The target was a bacterial L,D-TPase catalytic domain-containing protein.

Target sequence: MKKYLFFYIITSLFLFANTSSPSKSKGLKADLVTVVKSQRKMYLSCKGKILKKYDIALGGNPVGHKRVRGDQKTPEGKYKLDYFKPNSSFYKALHISYPNRKDHQNARKLGKSPGGSIMIHGQPNNREIKKSFFQRYNDWTAGCIALENDEMDEVLHLVNVGTPIHIKP

Starting nanobody, numbered sequentially along the chain: EVKLVESGGGLVQPGGSLRLSCAASGFTFRYYPMGWYRQTPGKQRDLVADISTSGSTNYGDSVKGRFTISRDNTKNTVYLQMNSLKPEDTAVYYCARLDFLADGIEFYWGQGTQVTVSS

Predicted structure:
């Protein structure tokens, strides 16, 4: 019984990528990441021009701004992608600078932690769990923004640490 | 405090059916994916079925077509309908809440319920 056919050979689907101008296109970077939660879309842009668009998954309670740890909400507002995490349980990750000062203040008024460790990341490394929860429209995270792994690699190629991220309702 | 309480296990003949229930408390149930796992002595816990917050389901290969996971968000309960039971299905069955945290996946387990399939 052979359960591991040459799936990895098929994963080189980038063979169909157009390479009409390789040297110039490889230097282009996004200057803004925009997430529209209601659309379940993430956009990479440079000087107002959309470079890439992705379907995303959000936290299990996706409506509204994250206020406290455990509320399963994805933050809303203006943040930065402030560091890269190469060894993630979810492939690879970029950290979103939640909580900011206002987030801390709001959580303090509630007597609770604002939470943290909100990322853009890939899929779980565990293959059995990966099969079950990672359709793009099943909001399965605890508040992070999830992509497919190949999309996460592309984002890491096009987005520098320090790039602003705007997360809209 | 997260609390998961399984019920519905027991002894059943091959070909029979059982329905497991898992009552959840201490958290907002509808915000979390849930699962059923099973364990035989000396082995690790294996996925039986899981269900997302939106109701999408997944099954282990050995139970697909025979078992059905479902959830009732108004009763904070997840169910496992087990049909066409086989001796190989004998195990302790655990309900789980799954947290996909940025630093890892956390499982919150119930105490388990024994299912025994034998003639």
């Amino acid at each position: 019984m052979k359960k591991y056919l040459f799936f990895y050979i098929i994963t080189s689907l980038f063979l169909f990528a157009n390479t009409s101008s390789p040297s110039k296109s490889k230097g282009l970077k996004a200057d803004l990441v925009t997430v529209v939660k209601s659309q379940r879309k993430m956009y990479l842009s440079c000087k107002g021009k959309i470079l890439k668009k992705y379907d995303i998954a959000l936290g299990g309670n996706p409506v509204g701004h994250k206020r406290v740890r455990g509320d399963q909400k994805t933050p809303e507002g203006k943040y930065k992608l402030d560091y890269f995490k190469p060894n993630s349980s979810f492939y690879k990750a970029l950290h979103i600078s939640y909580p900011n000062r206002k987030d801390h203040q709001n959580a303090r008024k509630l007597g609770k932690s604002p939470g943290g460790s909100i990322m853009i990341h890939g899929q779980p490394n565990n293959r059995e769990i990966k099969k079950s929860f990672f359709q793009r429209y099943n909001d399965w995270t605890a508040g992070c923004i999830a992509l497919e792994n190949d999309e996460m690699d592309e984002v890491l190629h096009l987005v520098n640490v320090g790039t602003p991220i705007h997360i809209k309702p | 405090e997260v609390k998961l309480v399984e019920s519905g296990g027991g002894l059943v003949q091959p070909g029979g059916s059982l329905r497991l229930s898992c009552a959840a408390s201490g958290f907002t149930f509808r915000y979390y994916p849930m699962g059923w796992y099973r364990q035989t002595p000396g082995k690790q816990r294996d996925l039986v079925a899981d269900i997302s917050t939106s109701g999408s389901t997944n099954y282990g290969d050995s139970v697909k077509g025979r078992f059905t996971i479902s959830r009732d968000n108004t009763k904070n309960t997840v169910y496992l309908q087990m049909n066409s039971l086989k001796p190989e299905d004998t195990a302790v069955y655990y309900c789980a809440r799954l947290d996909f945290l940025a630093d890892g996946i956390e499982f919150y387990w119930g105490q388990g319920t024994q299912v025994t399939v034998s003639s």

All structures and binding outcomes described here were computed rather than measured.

## Variant 1: positions 31 and 100

The nanobody received asparagine in place of Tyr31 in CDR1 and methionine in place of Phe100 in CDR3. The starting design could not be placed reliably on the target, so neither original residue had assignable contacts. The variant ranked lower and was discarded. Its placement was also uncertain; losing aromatic surface may have mattered, but the two mutations could not be separated.

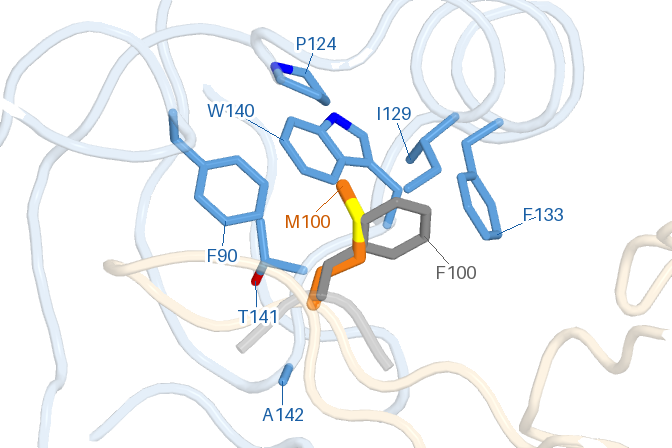
Methionine (orange) in place of Phe100 (gray), with target residues (blue) including Phe90, Ile129 and Trp140. Here and below, any dashes link polar atoms that lie close in one sampled model; some don't hold up in repeat predictions, and the text doesn't count them.

## Variant 2: positions 54 and 98

Glycine in place of Ser54 in CDR2 was paired with phenylalanine in place of Leu98 in CDR3, again without known starting contacts. The calculation disfavored the pair, and the starting design remained the baseline. No dependable binding geometry emerged to explain the result.

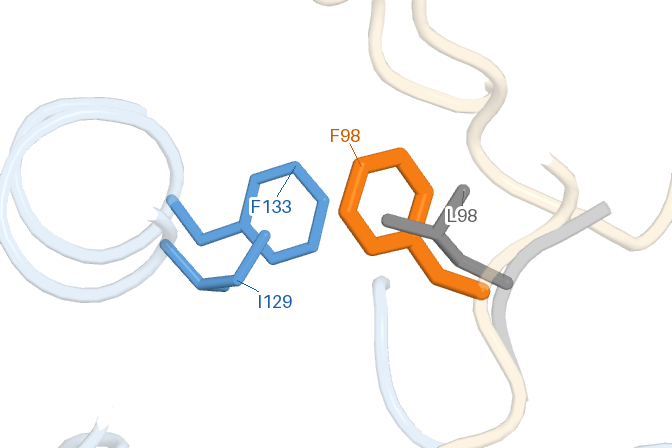
Phenylalanine in place of Leu98, with target Ile129 and Phe133.

## Variant 3: position 107

Tyrosine in place of Phe107 added a hydroxyl to a CDR3 residue whose contacts were undefined. Predicted affinity rose, and this variant became the baseline. The complex could now be modelled with confidence, although Tyr107 only grazed target Asn126 and Ile129. A more polar ring may suit this edge of the interface, but such marginal contact explained little.

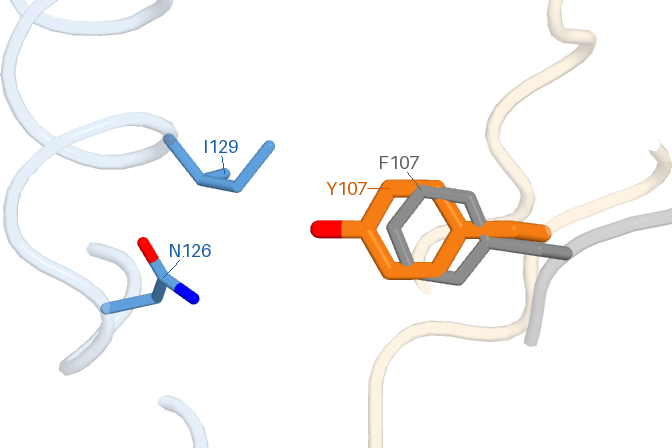
Tyrosine in place of Phe107, with target Asn126 and Ile129.

## Variant 4: positions 53 and 105

This variant had asparagine in place of Thr53 in CDR2 and valine in place of Ile105 in CDR3. Thr53 had hydrogen-bonded to the backbone of target Asp139, while Ile105 lay against target Phe90 and Ile129. The pair was predicted to improve binding, and both mutations were kept. Val105 preserved the hydrophobic contacts, and Asn53 bonded to the target backbone at both Gly60 and Asp139. The amide's greater reach plausibly helped, although neither mutation was isolated here.

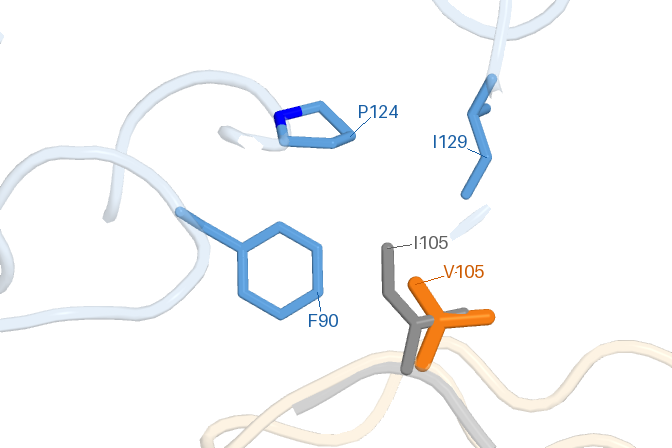
Valine in place of Ile105, with target Phe90, Pro124 and Ile129.

## Variant 5: positions 53 and 56

CDR2 received threonine in place of both Asn53, which bridged target Gly60 and Asp139, and Ser56, which only brushed target Ser132 and Asn138. The result was a poorer predicted binder and was set aside. Thr53 lost the backbone bonds, and binder Val105 no longer rested on target Ile129. These losses apparently outweighed a new hydrogen bond from Thr56 to target Asn138. Target Lys130 gained a hydrogen bond from the binder's Tyr59 backbone and a salt bridge with its Asp61, but also approached its like-charged Lys64.

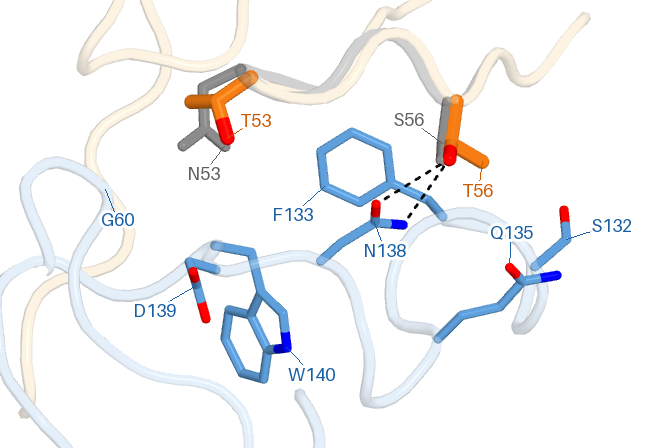
Threonine in place of Ser56 and Asn53, with target residues including Gly60, Asn138 and Asp139.

## Variant 6: positions 53 and 100

Serine in place of the bridging Asn53 was combined with proline in place of Phe100. Phe100 had nestled among target Phe90, Ile129, Phe133 and Trp140, with a main-chain hydrogen bond to the backbone of target Ala142. Predicted affinity fell sharply, and neither mutation was kept. The variant could not be positioned reliably. Proline lacks both an aromatic ring and a backbone NH, making it a likely cause, though the serine may have contributed.

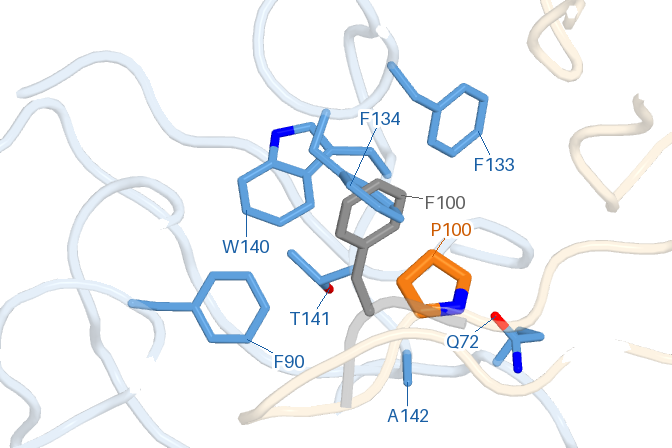
Proline in place of Phe100, with target residues including Phe90, Phe133, Trp140 and Ala142.

## Variant 7: position 99

Asparagine was introduced in place of Asp99, a CDR3 residue with no persistent target contact. The calculation favored this variant, which became the baseline. Asn99 formed a hydrogen bond to target Gln72, while binder Tyr32 lost one to the backbone of target Gly70. The neutral amide resembles aspartate in size but can also donate hydrogen bonds, which probably suited Gln72 better.

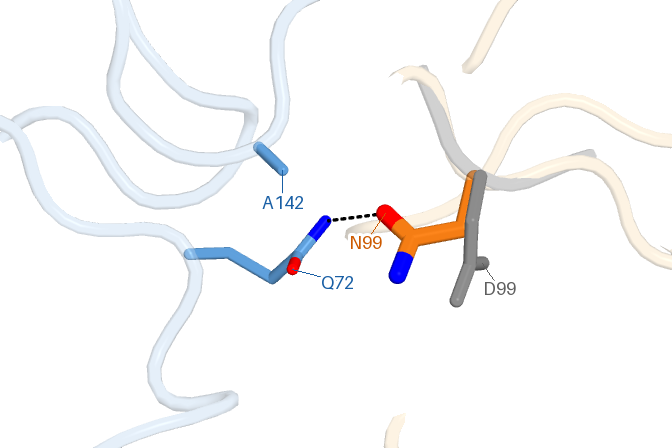
Asparagine in place of Asp99, with target Gln72 and Ala142.

## Variant 8: position 58

Glutamine in place of Asn58 lengthened a CDR2 side chain that had rested against target Ser132. The variant ranked lower and was dropped. Gln58 lay against target Phe133 instead, suggesting that the extra methylene carried the amide toward a less suitable, nonpolar neighbor.

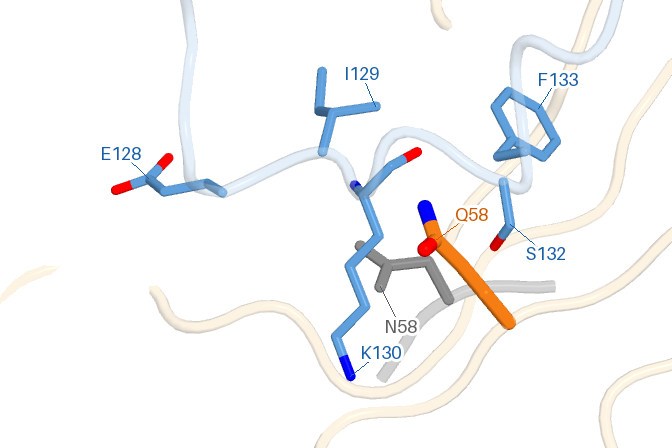
Glutamine in place of Asn58, with target residues including Ser132 and Phe133.

## Variant 9: position 53

Threonine in place of Asn53 was now tested alone; in this baseline, the asparagine bonded to the backbone of target Asp139. The mutation was predicted to impair binding severely, so Asn53 stayed. Thr53 retained that bond, although binder Asp50 lost its hydrogen bond to target Ser132. The branched side chain may have fitted poorly, but the contacts did not account for so large an effect.

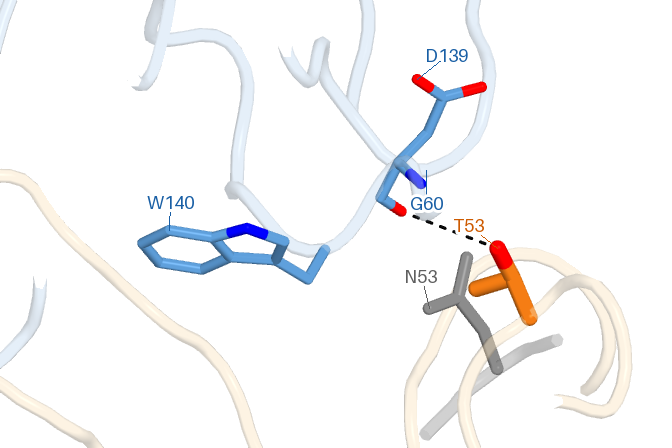
Threonine in place of Asn53, with target Gly60, Asp139 and Trp140.

## Variant 10: position 53

Serine in place of Asn53 shortened the side chain that bonded to target Asp139. Predicted affinity fell, and the baseline stood. Ser53 only skimmed target Gly60 and Asp139. Binder Asp50 exchanged its bond to target Ser132 for a salt bridge with target Arg136, and binder Phe100 lost its packing against target Ile129. Serine gave up the Asp139 bond yet cost less than threonine, so shape probably mattered alongside hydrogen bonding.

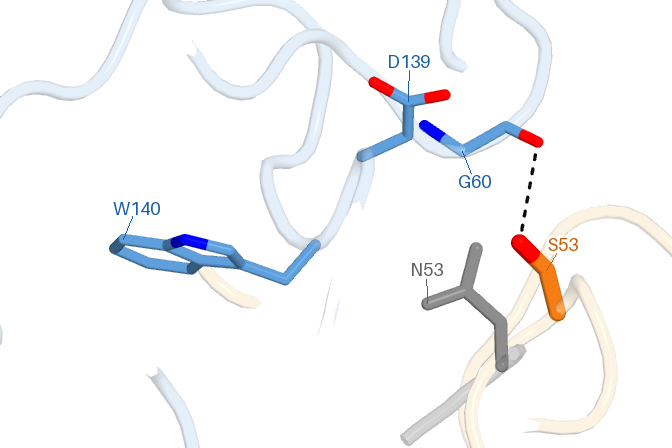
Serine in place of Asn53, with target Gly60, Asp139 and Trp140.

## Variant 11: position 104

Tyrosine in place of Gly104 added a large ring where CDR3 made only glancing contact with target Ser89 and Phe90. This variant was disfavored by the calculation and was not retained. Tyr104 engaged those residues no more closely. Binder Asp103 gained a salt bridge with target Lys85, while binder Ser56 lost a hydrogen bond to target Asn138. The loop may have surrendered glycine's flexibility without gaining useful packing.

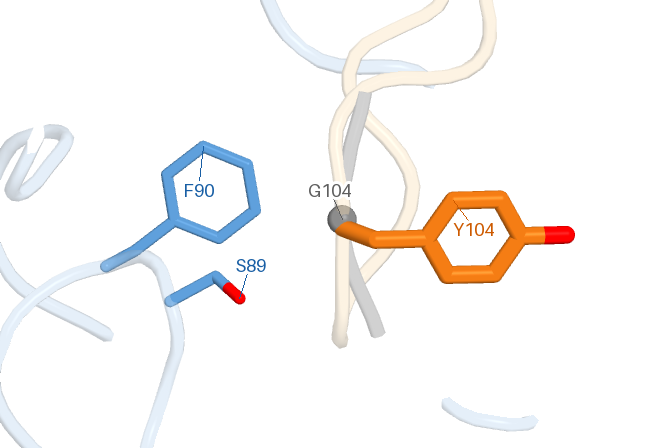
Tyrosine in place of Gly104, with target Ser89 and Phe90.

## Variant 12: position 99

Threonine in place of Asn99 changed the CDR3 residue that hydrogen-bonded to target Gln72. The variant ranked far lower and was rejected. No reliable model of its complex was obtained. Since asparagine also outranked aspartate, this position appeared to prefer a neutral amide to either a carboxylate or a short, branched alcohol.

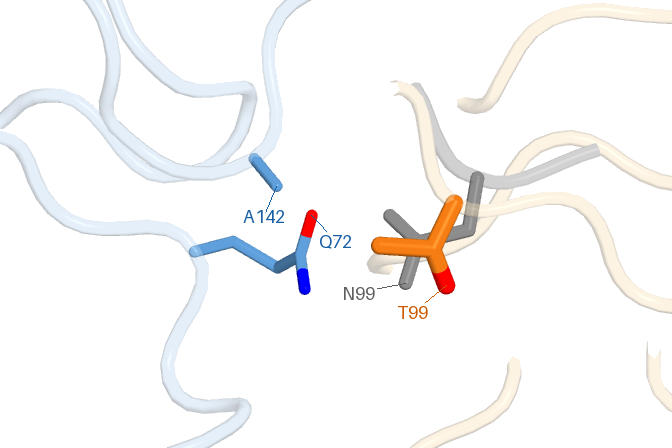
Threonine in place of Asn99, with target Gln72 and Ala142.

## Variant 13: position 102

CDR3 received tryptophan in place of Ala102, whose methyl group sat against target Ser117 and Met119. This gave a much poorer predicted binder, and alanine was kept. Trp102 touched the same residues and target Lys85, and binder Asp61 formed a salt bridge with target Lys130. However, binder Asp50 and Asn58 both lost their interactions with target Ser132. The bulky indole probably shifted the nanobody at a site better sized for a methyl group.

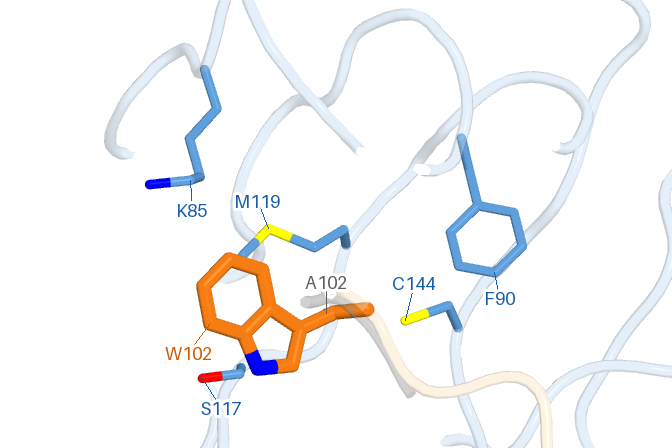
Tryptophan in place of Ala102, with target residues including Lys85, Ser117 and Met119.

## Variant 14: position 51

Leucine in place of Ile51 moved the branch point of a CDR2 side chain that scarcely reached target Phe133. The mutation was predicted to impair binding and was not carried forward. Leu51 had no lasting target contact. So small a contact loss explained little, and altered packing within the nanobody was another possibility.

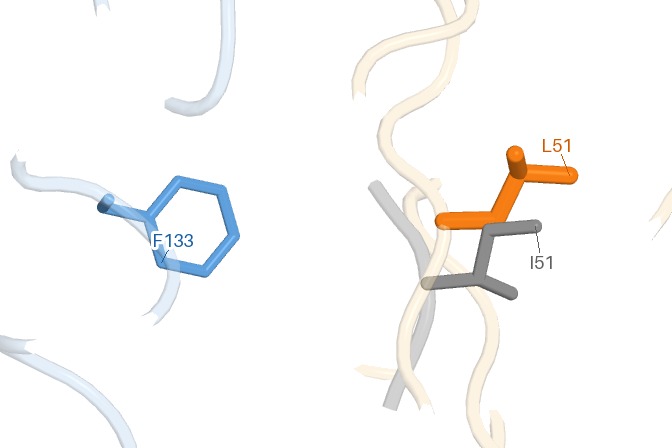
Leucine in place of Ile51, with target Phe133.

## Variant 15: position 58

Lysine in place of Asn58 put a long, charged side chain where the amide had met target Ser132. Predicted affinity fell, leaving the baseline unchanged. Lys58 bonded to the backbone of target Glu128 and lay against target Lys130, while binder Asp50 lost its bond to Ser132. The neighboring positive charges may have been costly, but neutral glutamine had also ranked lower, pointing to length as a shared problem.

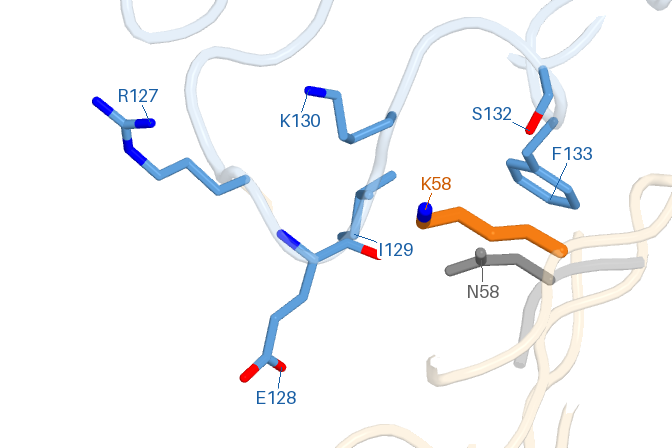
Lysine in place of Asn58, with target residues including Glu128, Lys130 and Ser132.

## Variant 16: positions 33 and 56

Threonine in place of Pro33 in CDR1 accompanied isoleucine in place of Ser56 in CDR2. Pro33 had leaned on target Phe133, and Ser56 had hydrogen-bonded to target Asn138. The variant ranked higher, and both mutations were adopted. Thr33 only grazed target Trp140, Ile56 packed against Asn138, and binder Asp50 and Asn58 lost their interactions with target Ser132, which were evidently dispensable here. Added burial by isoleucine or a freer CDR1 backbone could have helped, but neither mutation was tested alone.

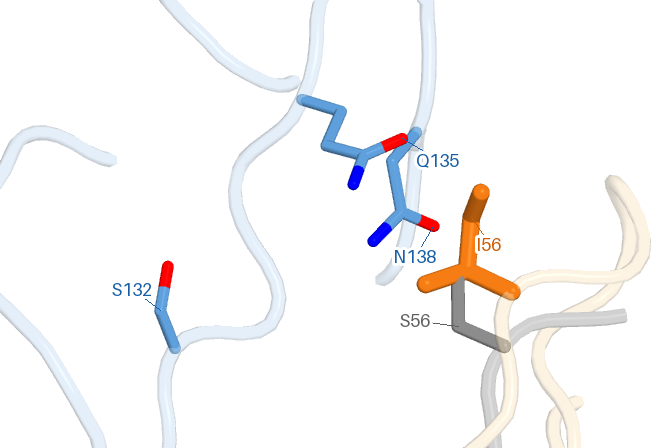
Isoleucine in place of Ser56, with target Ser132, Gln135 and Asn138.

## The resulting design

Variant 16 was the best design overall and ranked far higher than the start. It carried Thr33, Asn53, Ile56, Asn99, Val105 and Tyr107, and its interface was modelled with confidence.

Final sequence: EVKLVESGGGLVQPGGSLRLSCAASGFTFRYYTMGWYRQTPGKQRDLVADISNSGITNYGDSVKGRFTISRDNTKNTVYLQMNSLKPEDTAVYYCARLNFLADGVEYYWGQGTQVTVSS

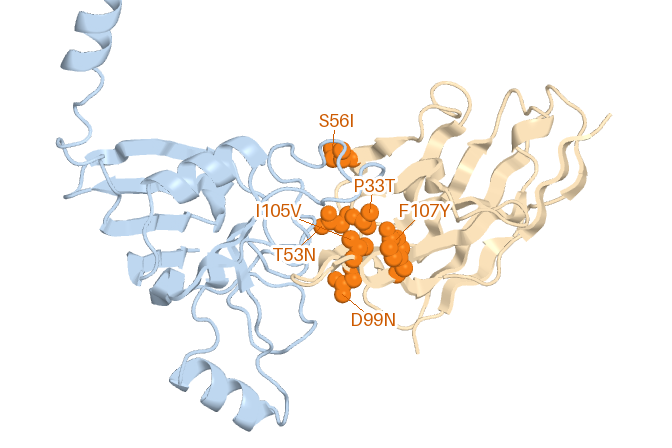
The final complex, with the target pale blue, the binder pale orange and side chains that differ from the start as orange spheres.

The predictions favored a hydrophobic CDR3 contact flanked by neutral hydrogen-bonding groups. Binder Phe100 lay among target Phe90, Pro124, Ile129 and Trp140 and bonded to the Ala142 backbone, with binder Val105 also covering Phe90. In CDR1, Tyr31 engaged target Gly60, Asn61 and Gln72, and Tyr32 also met Gln72. In CDR2, Ser52, Ser54 and Ile56 surrounded target Asn138.

Single mutations gave the clearest preferences in the binder: asparagine at 53 for the target backbone around Asp139, asparagine at 99 for target Gln72, small residues at 102 and 104, isoleucine at 51 and tyrosine at 107. The calculations disfavored threonine at 53 or 99 and tryptophan at 102 most strongly among these, and also disfavored longer side chains at 58. They supported keeping the aromatic rings at 31 and 100, although that evidence came only from paired mutations.